Design review: a minibinder against a cyanobacterial GAF domain-containing protein

The binder covers a mixed surface on the target: an acidic loop with a proline and a valine in it, a neighboring helix end carrying lysine, histidine and phenylalanine, and a patch of strand with an exposed arginine. The target is a GAF domain-containing protein from Cyanophyceae, and the binder is a small helical protein of 66 residues. Structures and outcomes here are all computed, so every effect on binding is a prediction, not a measurement.

Target sequence: MQLPAALETVFADNSEPDAIFQALLPALCNELQTDRCFLYLRNPHNQKGKVAYCWRRSAEIPDVTDSEWSKEPESLAAEDPLFSAALQAKPSVYVEDVETANPEVVNLAFERKHFGHRALIHAHLCEDDLLWGILQPCIFGKPRAWSESDRAIITELEQRLTPLAITYVKTVGM

Starting binder sequence: MDDWYRKRAYERALRNDAYMSFVFKELGAEGKTPEEFLEELKKYYGDPGEEAEEIKEAVKEYFEKR

Structure prediction before any mutation:
Amino acid sequence: MQLPAALETVFADNSEPDAIFQALLPALCNELQTDRCFLYLRNPHNQKGKVAYCWRRSAEIPDVTDSEWSKEPESLAAEDPLFSAALQAKPSVYVEDVETANPEVVNLAFERKHFGHRALIHAHLCEDDLLWGILQPCIFGKPRAWSESDRAIITELEQRLTPLAITYVKTVGM
Amino acid sequence: MDDWYRKRAYERALRNDAYMSFVFKELGAEGKTPEEFLEELKKYYGDPGEEAEEIKEAVKEYFEKR
Repeated sequence: MQLPAALETVFADNSEPDAIFQALLPALCNELQTDRCFLYLRNPHNQKGKVAYCWRRSAEIPDVTDSEWSKEPESLAAEDPLFSAALQAKPSVYVEDVETANPEVVNLAFERKHFGHRALIHAHLCEDDLLWGILQPCIFGKPRAWSESDRAIITELEQRLTPLAITYVKTVGM
Repeated sequence: MDDWYRKRAYERALRNDAYMSFVFKELGAEGKTPEEFLEELKKYYGDPGEEAEEIKEAVKEYFEKR
């Protein structure tokens, strides 16, 4: 499948995972008209992870980038059902509104406490049922119905980004 | 509250004003003193541990910039 031209250009102009991740997030936010996008990266074999990249449309949007890789606690999946779904390599989750979402799918208190977004995509970068990353574009202040076009873009990005995430995590010595 | 996210929340608040502002608004801290806001932070995220003095100073500086 072809991505929109601005996103194809990111992959055409860059070969290194770091360069792709840095250029992709703003291009994706422009394409989807989202306010923030972050990329959580992890090694499924030692459970160390962090939000490695975060782009924000404006300075008042909270930056959720982490400075250090650290081991995910066993309790995280219990507090964060979106993360639990990702760890199980379930399909990506499209959340139109955290305030009205099924509480078995989205923990509203958790999302408010740590991220502040109103609508989000929780896109799972999985290989052989192992989670290597989560791509998370989001919107503040209002809900969003995610279109078939939005979903098609995210589905293609899951396929293209997963091998890059694996390469990145292995290269940094995780 | 998960210790992992608590540590990250404090670390983010130390690194950027946007995250501090986000927490300030979430806690409804308009009209509070720096000391009162610190107490709300601890109730919400828990004990900052080794970062306690840094967080205290960052909150103080945030209030001075407002």

In the starting design, binder Trp4 and Tyr5 lie over target Leu76 and its surroundings, binder Arg8 and Arg12 reach target Asp66, and binder Tyr19 and Phe22 cover target Pro62. Each trial is compared with the baseline, the best design so far.

1. The edit is Asn16Asp, in the loop after the binder's first helix. Asn16 hydrogen-bonds to the backbone of target Asp63. The edit is predicted to be stabilizing for binding, and the variant becomes the baseline. Asp16 keeps that hydrogen bond and adds a salt bridge with target Arg56. This new charge pairing probably outweighs the nearby like charge of target Asp63.

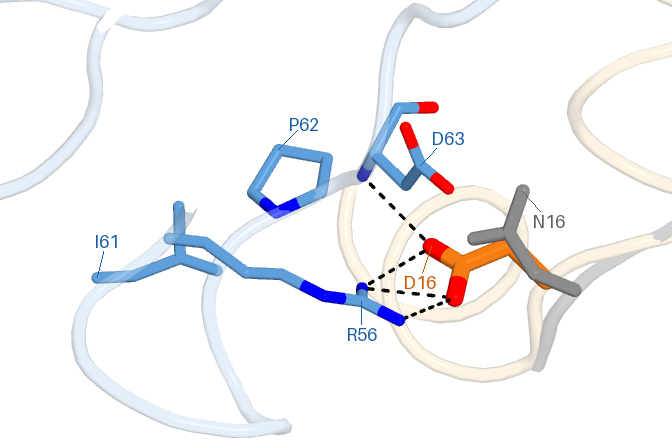
Close-up of Asn16Asp with target Arg56, Ile61, Pro62 and Asp63; the old side chain is gray, the new one orange and the target's residues blue. These views use one predicted model apiece and draw its polar contacts as dashes; the discussion ignores those that don't recur across predictions.

2. The edit is Asp16Arg, at the same loop position. Asp16 holds the salt bridge with target Arg56 and the hydrogen bond to the backbone of target Asp63. The Asp16Arg mutation is predicted to compromise affinity for the target severely, and the baseline stays. The model finds no reliable placement for the variant, so its contacts cannot be read. Arginine facing target Arg56 would likely repel it.

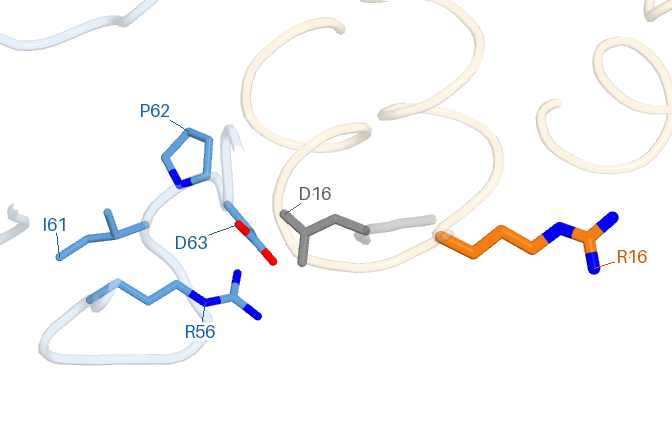
Close-up of Asp16Arg with target Arg56, Ile61, Pro62 and Asp63.

3. Two edits come together in the binder's second helix: Phe22Met and Glu26Gln. Phe22 spreads over target Pro62, Lys113, His114, Phe115 and Gly116, while Glu26 only comes near target Arg112. With both in place, binding to the target is expected to increase relative to the baseline, and the pair is carried forward. Met22 still covers target Pro62, His114 and Phe115, and Gln26 hydrogen-bonds to the backbone of target Arg112. That new bond may help, but the trial cannot divide the credit.

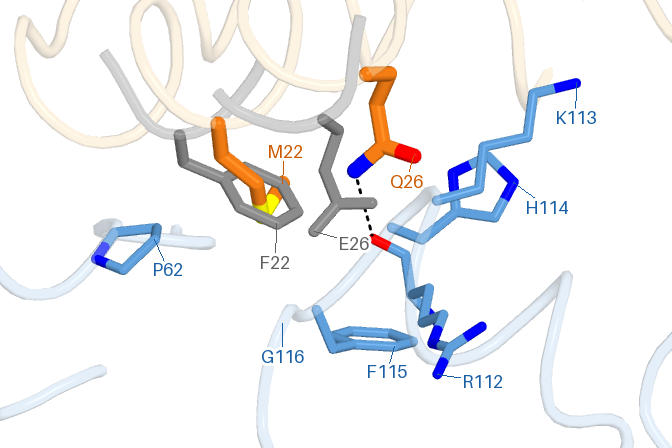
Close-up of Phe22Met and Glu26Gln with target Pro62, Arg112, Lys113, His114, Phe115 and Gly116.

4. The edit is Asp16Asn, which puts the starting residue back into the improved background. Asp16 bridges to target Arg56 and hydrogen-bonds to the backbone of target Asp63. Seemingly, the variant's predicted affinity is lower than the baseline's, and the edit is not kept. Asn16 retains the contacts with target Asp63 but not the salt bridge. Losing the charge that pairs with target Arg56 is the likely reason.

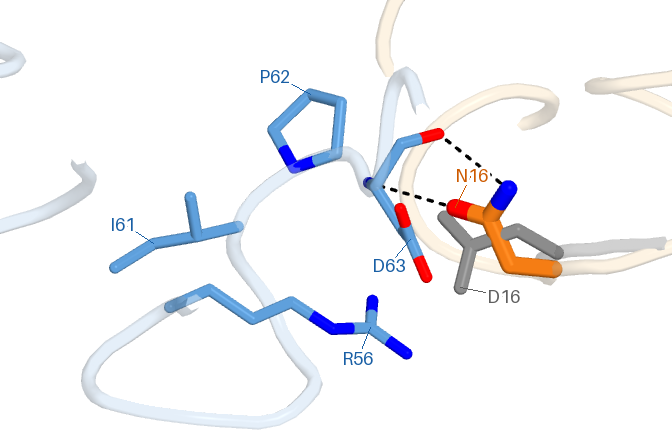
Close-up of Asp16Asn with target Arg56, Ile61, Pro62 and Asp63.

5. Two edits are made in the second helix: Ala18Ser and Gln26Ile. Ala18 sits against target Glu60 and Ile61, and Gln26 hydrogen-bonds to the backbone of target Arg112. The double variant binds the target worse, probably, by prediction, and the baseline stays. Ser18 gains hydrogen bonds to the backbone of target Ala59 and Glu60 but leaves Ile61. Ile26 rests on target Lys113 and, being nonpolar, cannot replace the lost hydrogen bond. That loss may matter, though the edits are not separated.

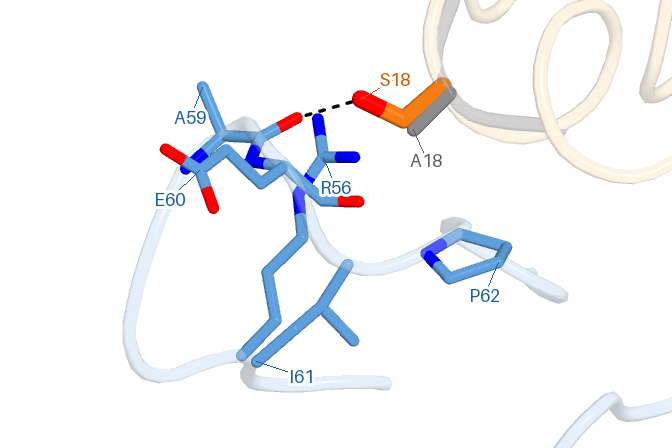
Close-up of Ala18Ser with target Arg56, Ala59, Glu60, Ile61 and Pro62.

6. The edits are Arg12Tyr, in the first helix, and Ala18Ile, in the second. Arg12 forms a salt bridge with target Asp66 and hydrogen-bonds to the backbone of target Val64; Ala18 lies against target Glu60 and Ile61. The pair is a drop: it is predicted to bind the target far worse, and the baseline holds. No dependable pose emerges, so new contacts are unknown. Tyrosine lacks the positive charge that pairs with target Asp66, a plausible cost, but the share of each edit stays open.

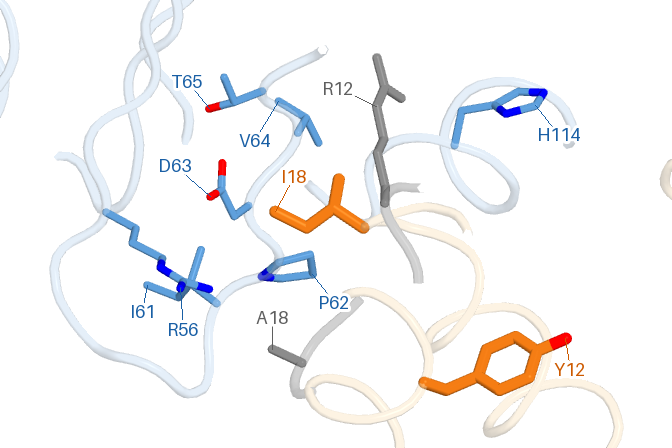
Arg12Tyr and Ala18Ile laid onto the earlier design's pose, with target Arg56, Ile61, Pro62, Asp63, Val64, Thr65 and His114.

7. The edit is Tyr5Phe, in the first helix. Tyr5 lies against target Leu76, Phe110 and His114. The edit is predicted to be neutral for binding, so the baseline is unchanged. Phe5 keeps all of those contacts, although binder Trp4 moves off target Tyr40. The aromatic ring seems to do the work here, since the tyrosine's hydroxyl has no recorded partner on the target.

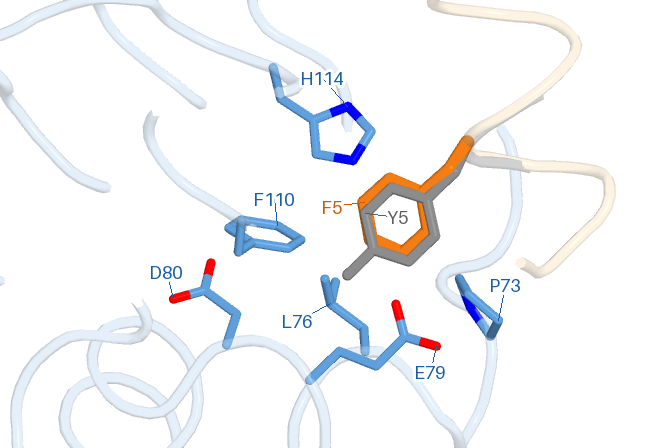
Close-up of Tyr5Phe with target Pro73, Leu76, Glu79, Asp80, Phe110 and His114.

8. The edits are Arg15Asn, late in the first helix, and Ala18Phe, in the second. Arg15 hydrogen-bonds to the backbone of target Thr65, and Ala18 touches target Glu60 and Ile61. Together they are predicted to compromise affinity for the target badly, and neither is kept. The complex is not modelled with confidence, so no new contacts can be trusted. Phenylalanine may be too bulky for the space alanine fills, but the blame cannot be assigned.

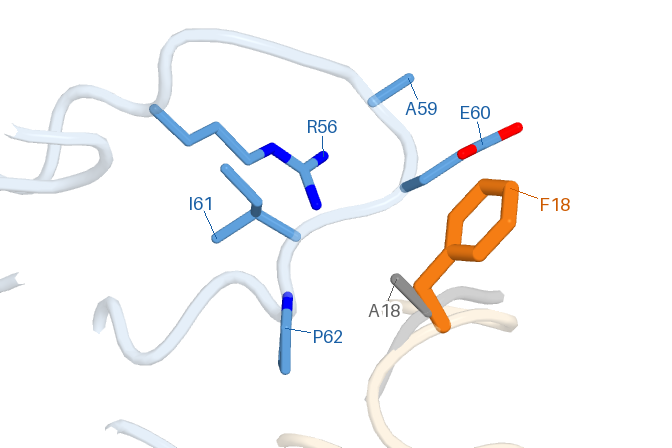
Close-up of Ala18Phe with target Arg56, Ala59, Glu60, Ile61 and Pro62.

9. The edits are Arg8Leu, in the first helix, and Tyr45Gln, in the third. Arg8 has a salt bridge with target Asp66 and hydrogen bonds to target Ser70 and to the backbone of target Gly49 and Glu68. Tyr45 rests on target Lys113 and hydrogen-bonds to its backbone. With both edits, binding is expected to decrease greatly relative to the baseline, which stays. The variant has no trustworthy pose. Losing the aromatic ring at position 45 could contribute, but the trial does not isolate it.

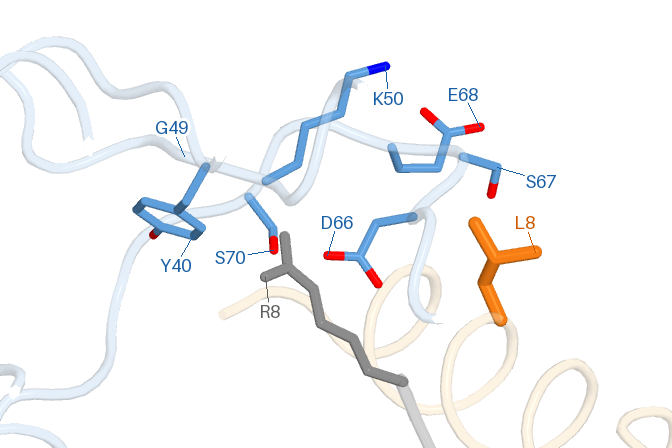
Arg8Leu laid onto the earlier design's pose, with target Tyr40, Gly49, Lys50, Asp66, Ser67, Glu68 and Ser70.

10. The edit is Arg8Met, alone. Arg8 has the same salt bridge and hydrogen bonds as before, and also lies along target Lys50. Seemingly, the variant's predicted affinity is the same as the baseline's, and the baseline stays. Met8 merely grazes target Asp66, and binder Trp4 loses target Tyr40 and Glu72. The contacts alone do not explain so small an effect; perhaps exposed charge pairs add little here.

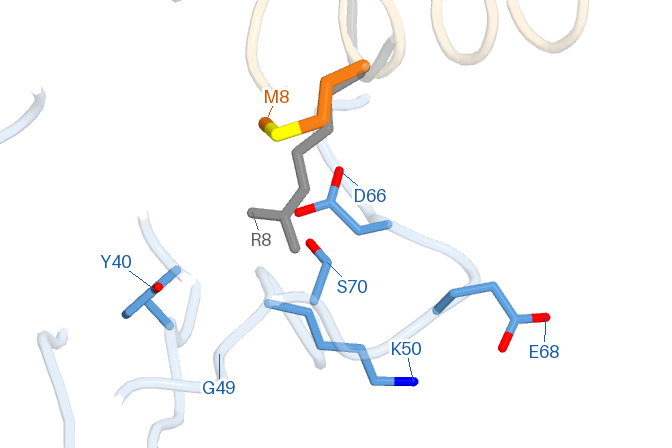
Close-up of Arg8Met with target Tyr40, Gly49, Lys50, Asp66, Glu68 and Ser70.

11. The edits are Tyr5Phe and Tyr45Phe. Tyr5 covers target Leu76, Phe110 and His114; Tyr45 rests on target Lys113 and hydrogen-bonds to its backbone. The double variant binds the target about equally, probably, by prediction, and is not carried forward. Both phenylalanines keep the ring contacts. Phe45 gives up its hydrogen bond, while binder Gln26 gains one to the backbone of the same lysine, which may compensate.

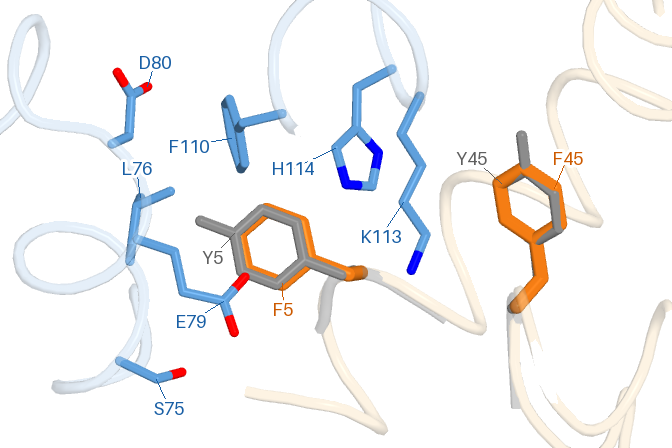
Close-up of Tyr5Phe and Tyr45Phe with target Ser75, Leu76, Glu79, Asp80, Phe110, Lys113 and His114.

12. The edit is Ala18Lys, alone. Ala18 sits against target Glu60 and Ile61. The variant is a drop, predicted to bind the target far worse, and the baseline stays. Yet Lys18 keeps those neighbors, adds target Pro62 and forms a salt bridge with target Glu60. The contacts do not explain the loss; the long side chain may simply suit this close-packed spot poorly.

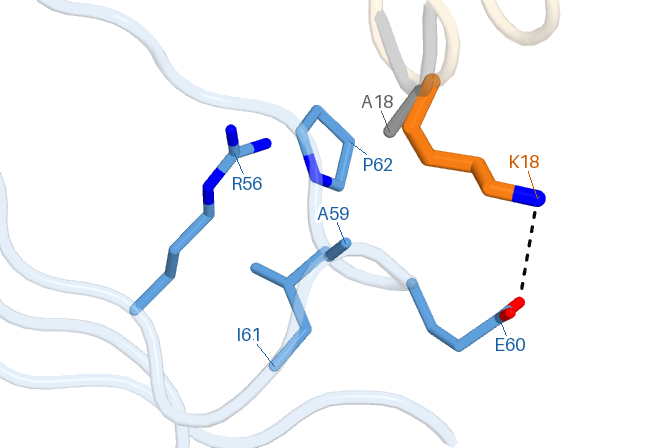
Close-up of Ala18Lys with target Arg56, Ala59, Glu60, Ile61 and Pro62.

13. The edit is Asp16Gly, in the loop. Asp16 pairs with target Arg56 and hydrogen-bonds to the backbone of target Asp63. The edit is predicted to be strongly destabilizing for binding, and Asp16 remains. Gly16 has no lasting contact with the target. Binder Glu11 picks up hydrogen bonds to target Ser67 but also nears the like charge of target Asp66. Having no side chain to reach target Arg56 is the likely problem.

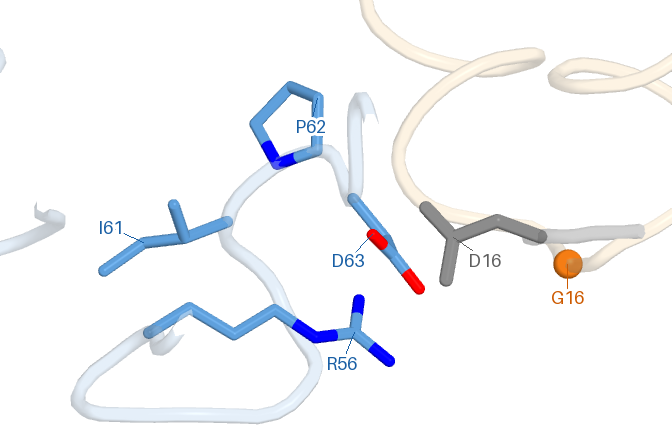
Close-up of Asp16Gly with target Arg56, Ile61, Pro62 and Asp63.

14. The edit is Arg15Thr, alone. Arg15 hydrogen-bonds to the backbone of target Thr65. The mutation is predicted to compromise affinity for the target, and the baseline stays. Thr15 makes no lasting contact with the target. Binder Tyr5 gains a hydrogen bond to target Glu79, but binder Arg8 loses its bond to the backbone of target Glu68. Threonine is probably too short to do arginine's job.

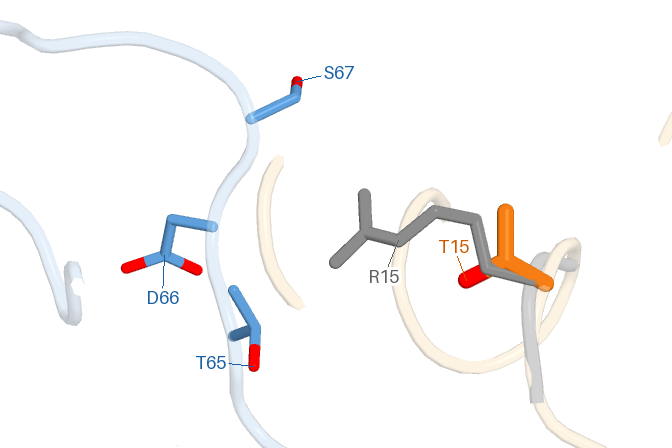
Close-up of Arg15Thr with target Thr65, Asp66 and Ser67.

15. The edit is Tyr19Phe, in the second helix. Tyr19 lies against target Pro62, Val64 and His114 and hydrogen-bonds to the backbone of His114. Binding is expected to increase relative to the baseline, and Phe19 is carried forward. Phe19 keeps only target Pro62. Elsewhere, the backbone of binder Asp2 hydrogen-bonds to target Glu79, and binder Tyr45 reaches target His114. The contacts do not fully explain the gain; a less polar ring against proline may help.

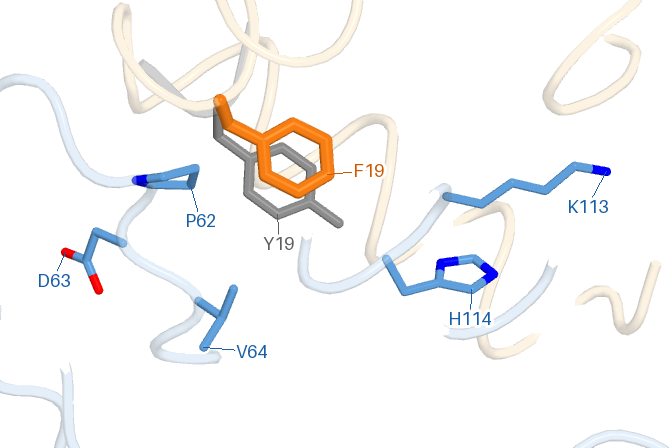
Close-up of Tyr19Phe with target Pro62, Asp63, Val64, Lys113 and His114.

16. The edit is Ala52Met, in the binder's fourth helix. Ala52 has no lasting contact with the target. Seemingly, the variant's predicted affinity is lower than the baseline's, and Ala52 stays. Met52 does not touch the target either. Binder Asp2 loses its bond to target Glu79 and binder Tyr45 leaves target His114, while binder Phe19 gains target Val64. Why a distant edit does this is not clear from the contacts.

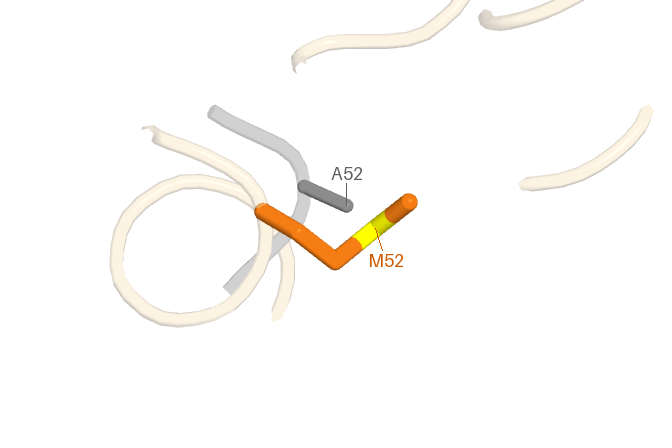
Close-up of Ala52Met, where no target residue is close enough to be drawn.

The best design is therefore the one from trial 15, with Asn16Asp, Tyr19Phe, Phe22Met and Glu26Gln relative to the start. It is predicted to bind far better than the starting design.

Best binder sequence: MDDWYRKRAYERALRDDAFMSMVFKQLGAEGKTPEEFLEELKKYYGDPGEEAEEIKEAVKEYFEKR

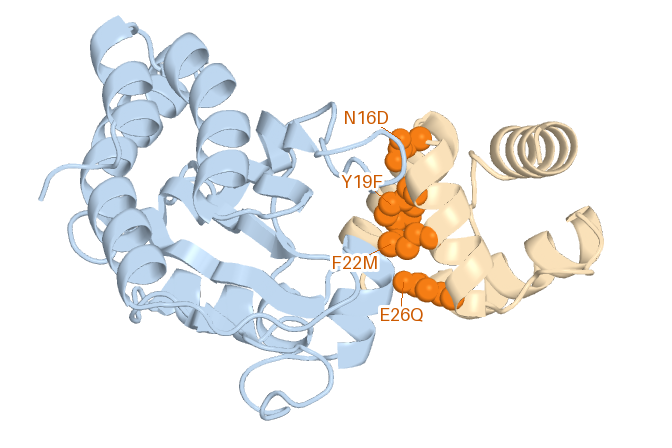
The whole final complex, with the target pale blue, the binder pale orange and the side chains that differ from the start shown as orange spheres.

What this target wants, as far as the predictions show, is a set of matched contacts around its acidic loop and the neighboring helix. Position 16 gives the clearest lesson: they favor aspartate, which pairs with target Arg56, over asparagine, glycine or arginine. Position 18 favors alanine. Lysine fails there on its own, and serine, isoleucine and phenylalanine fail in company with other edits, so bulk is best avoided and serine remains uncertain.

Position 15 favors arginine over threonine. Arg12 looks valuable for its pairing with target Asp66, but it was replaced only alongside another edit. Arg8 is less critical than its contacts suggest, since methionine serves about as well. Position 5 needs an aromatic ring, with or without the hydroxyl, to cover target Leu76, Phe110 and His114; that need is inferred, as only tyrosine and phenylalanine were tried. Position 45 also appears to suit either ring, though its evidence comes from paired edits.

Position 19 favors phenylalanine against target Pro62. Methionine at 22 and glutamine at 26 are favored as a pair, their separate shares unknown. Binder Trp4 and Tyr44 also line the interface but were never varied. Away from the contact surface, the predictions favor leaving Ala52 alone: a residue that touches nothing on the target can still matter.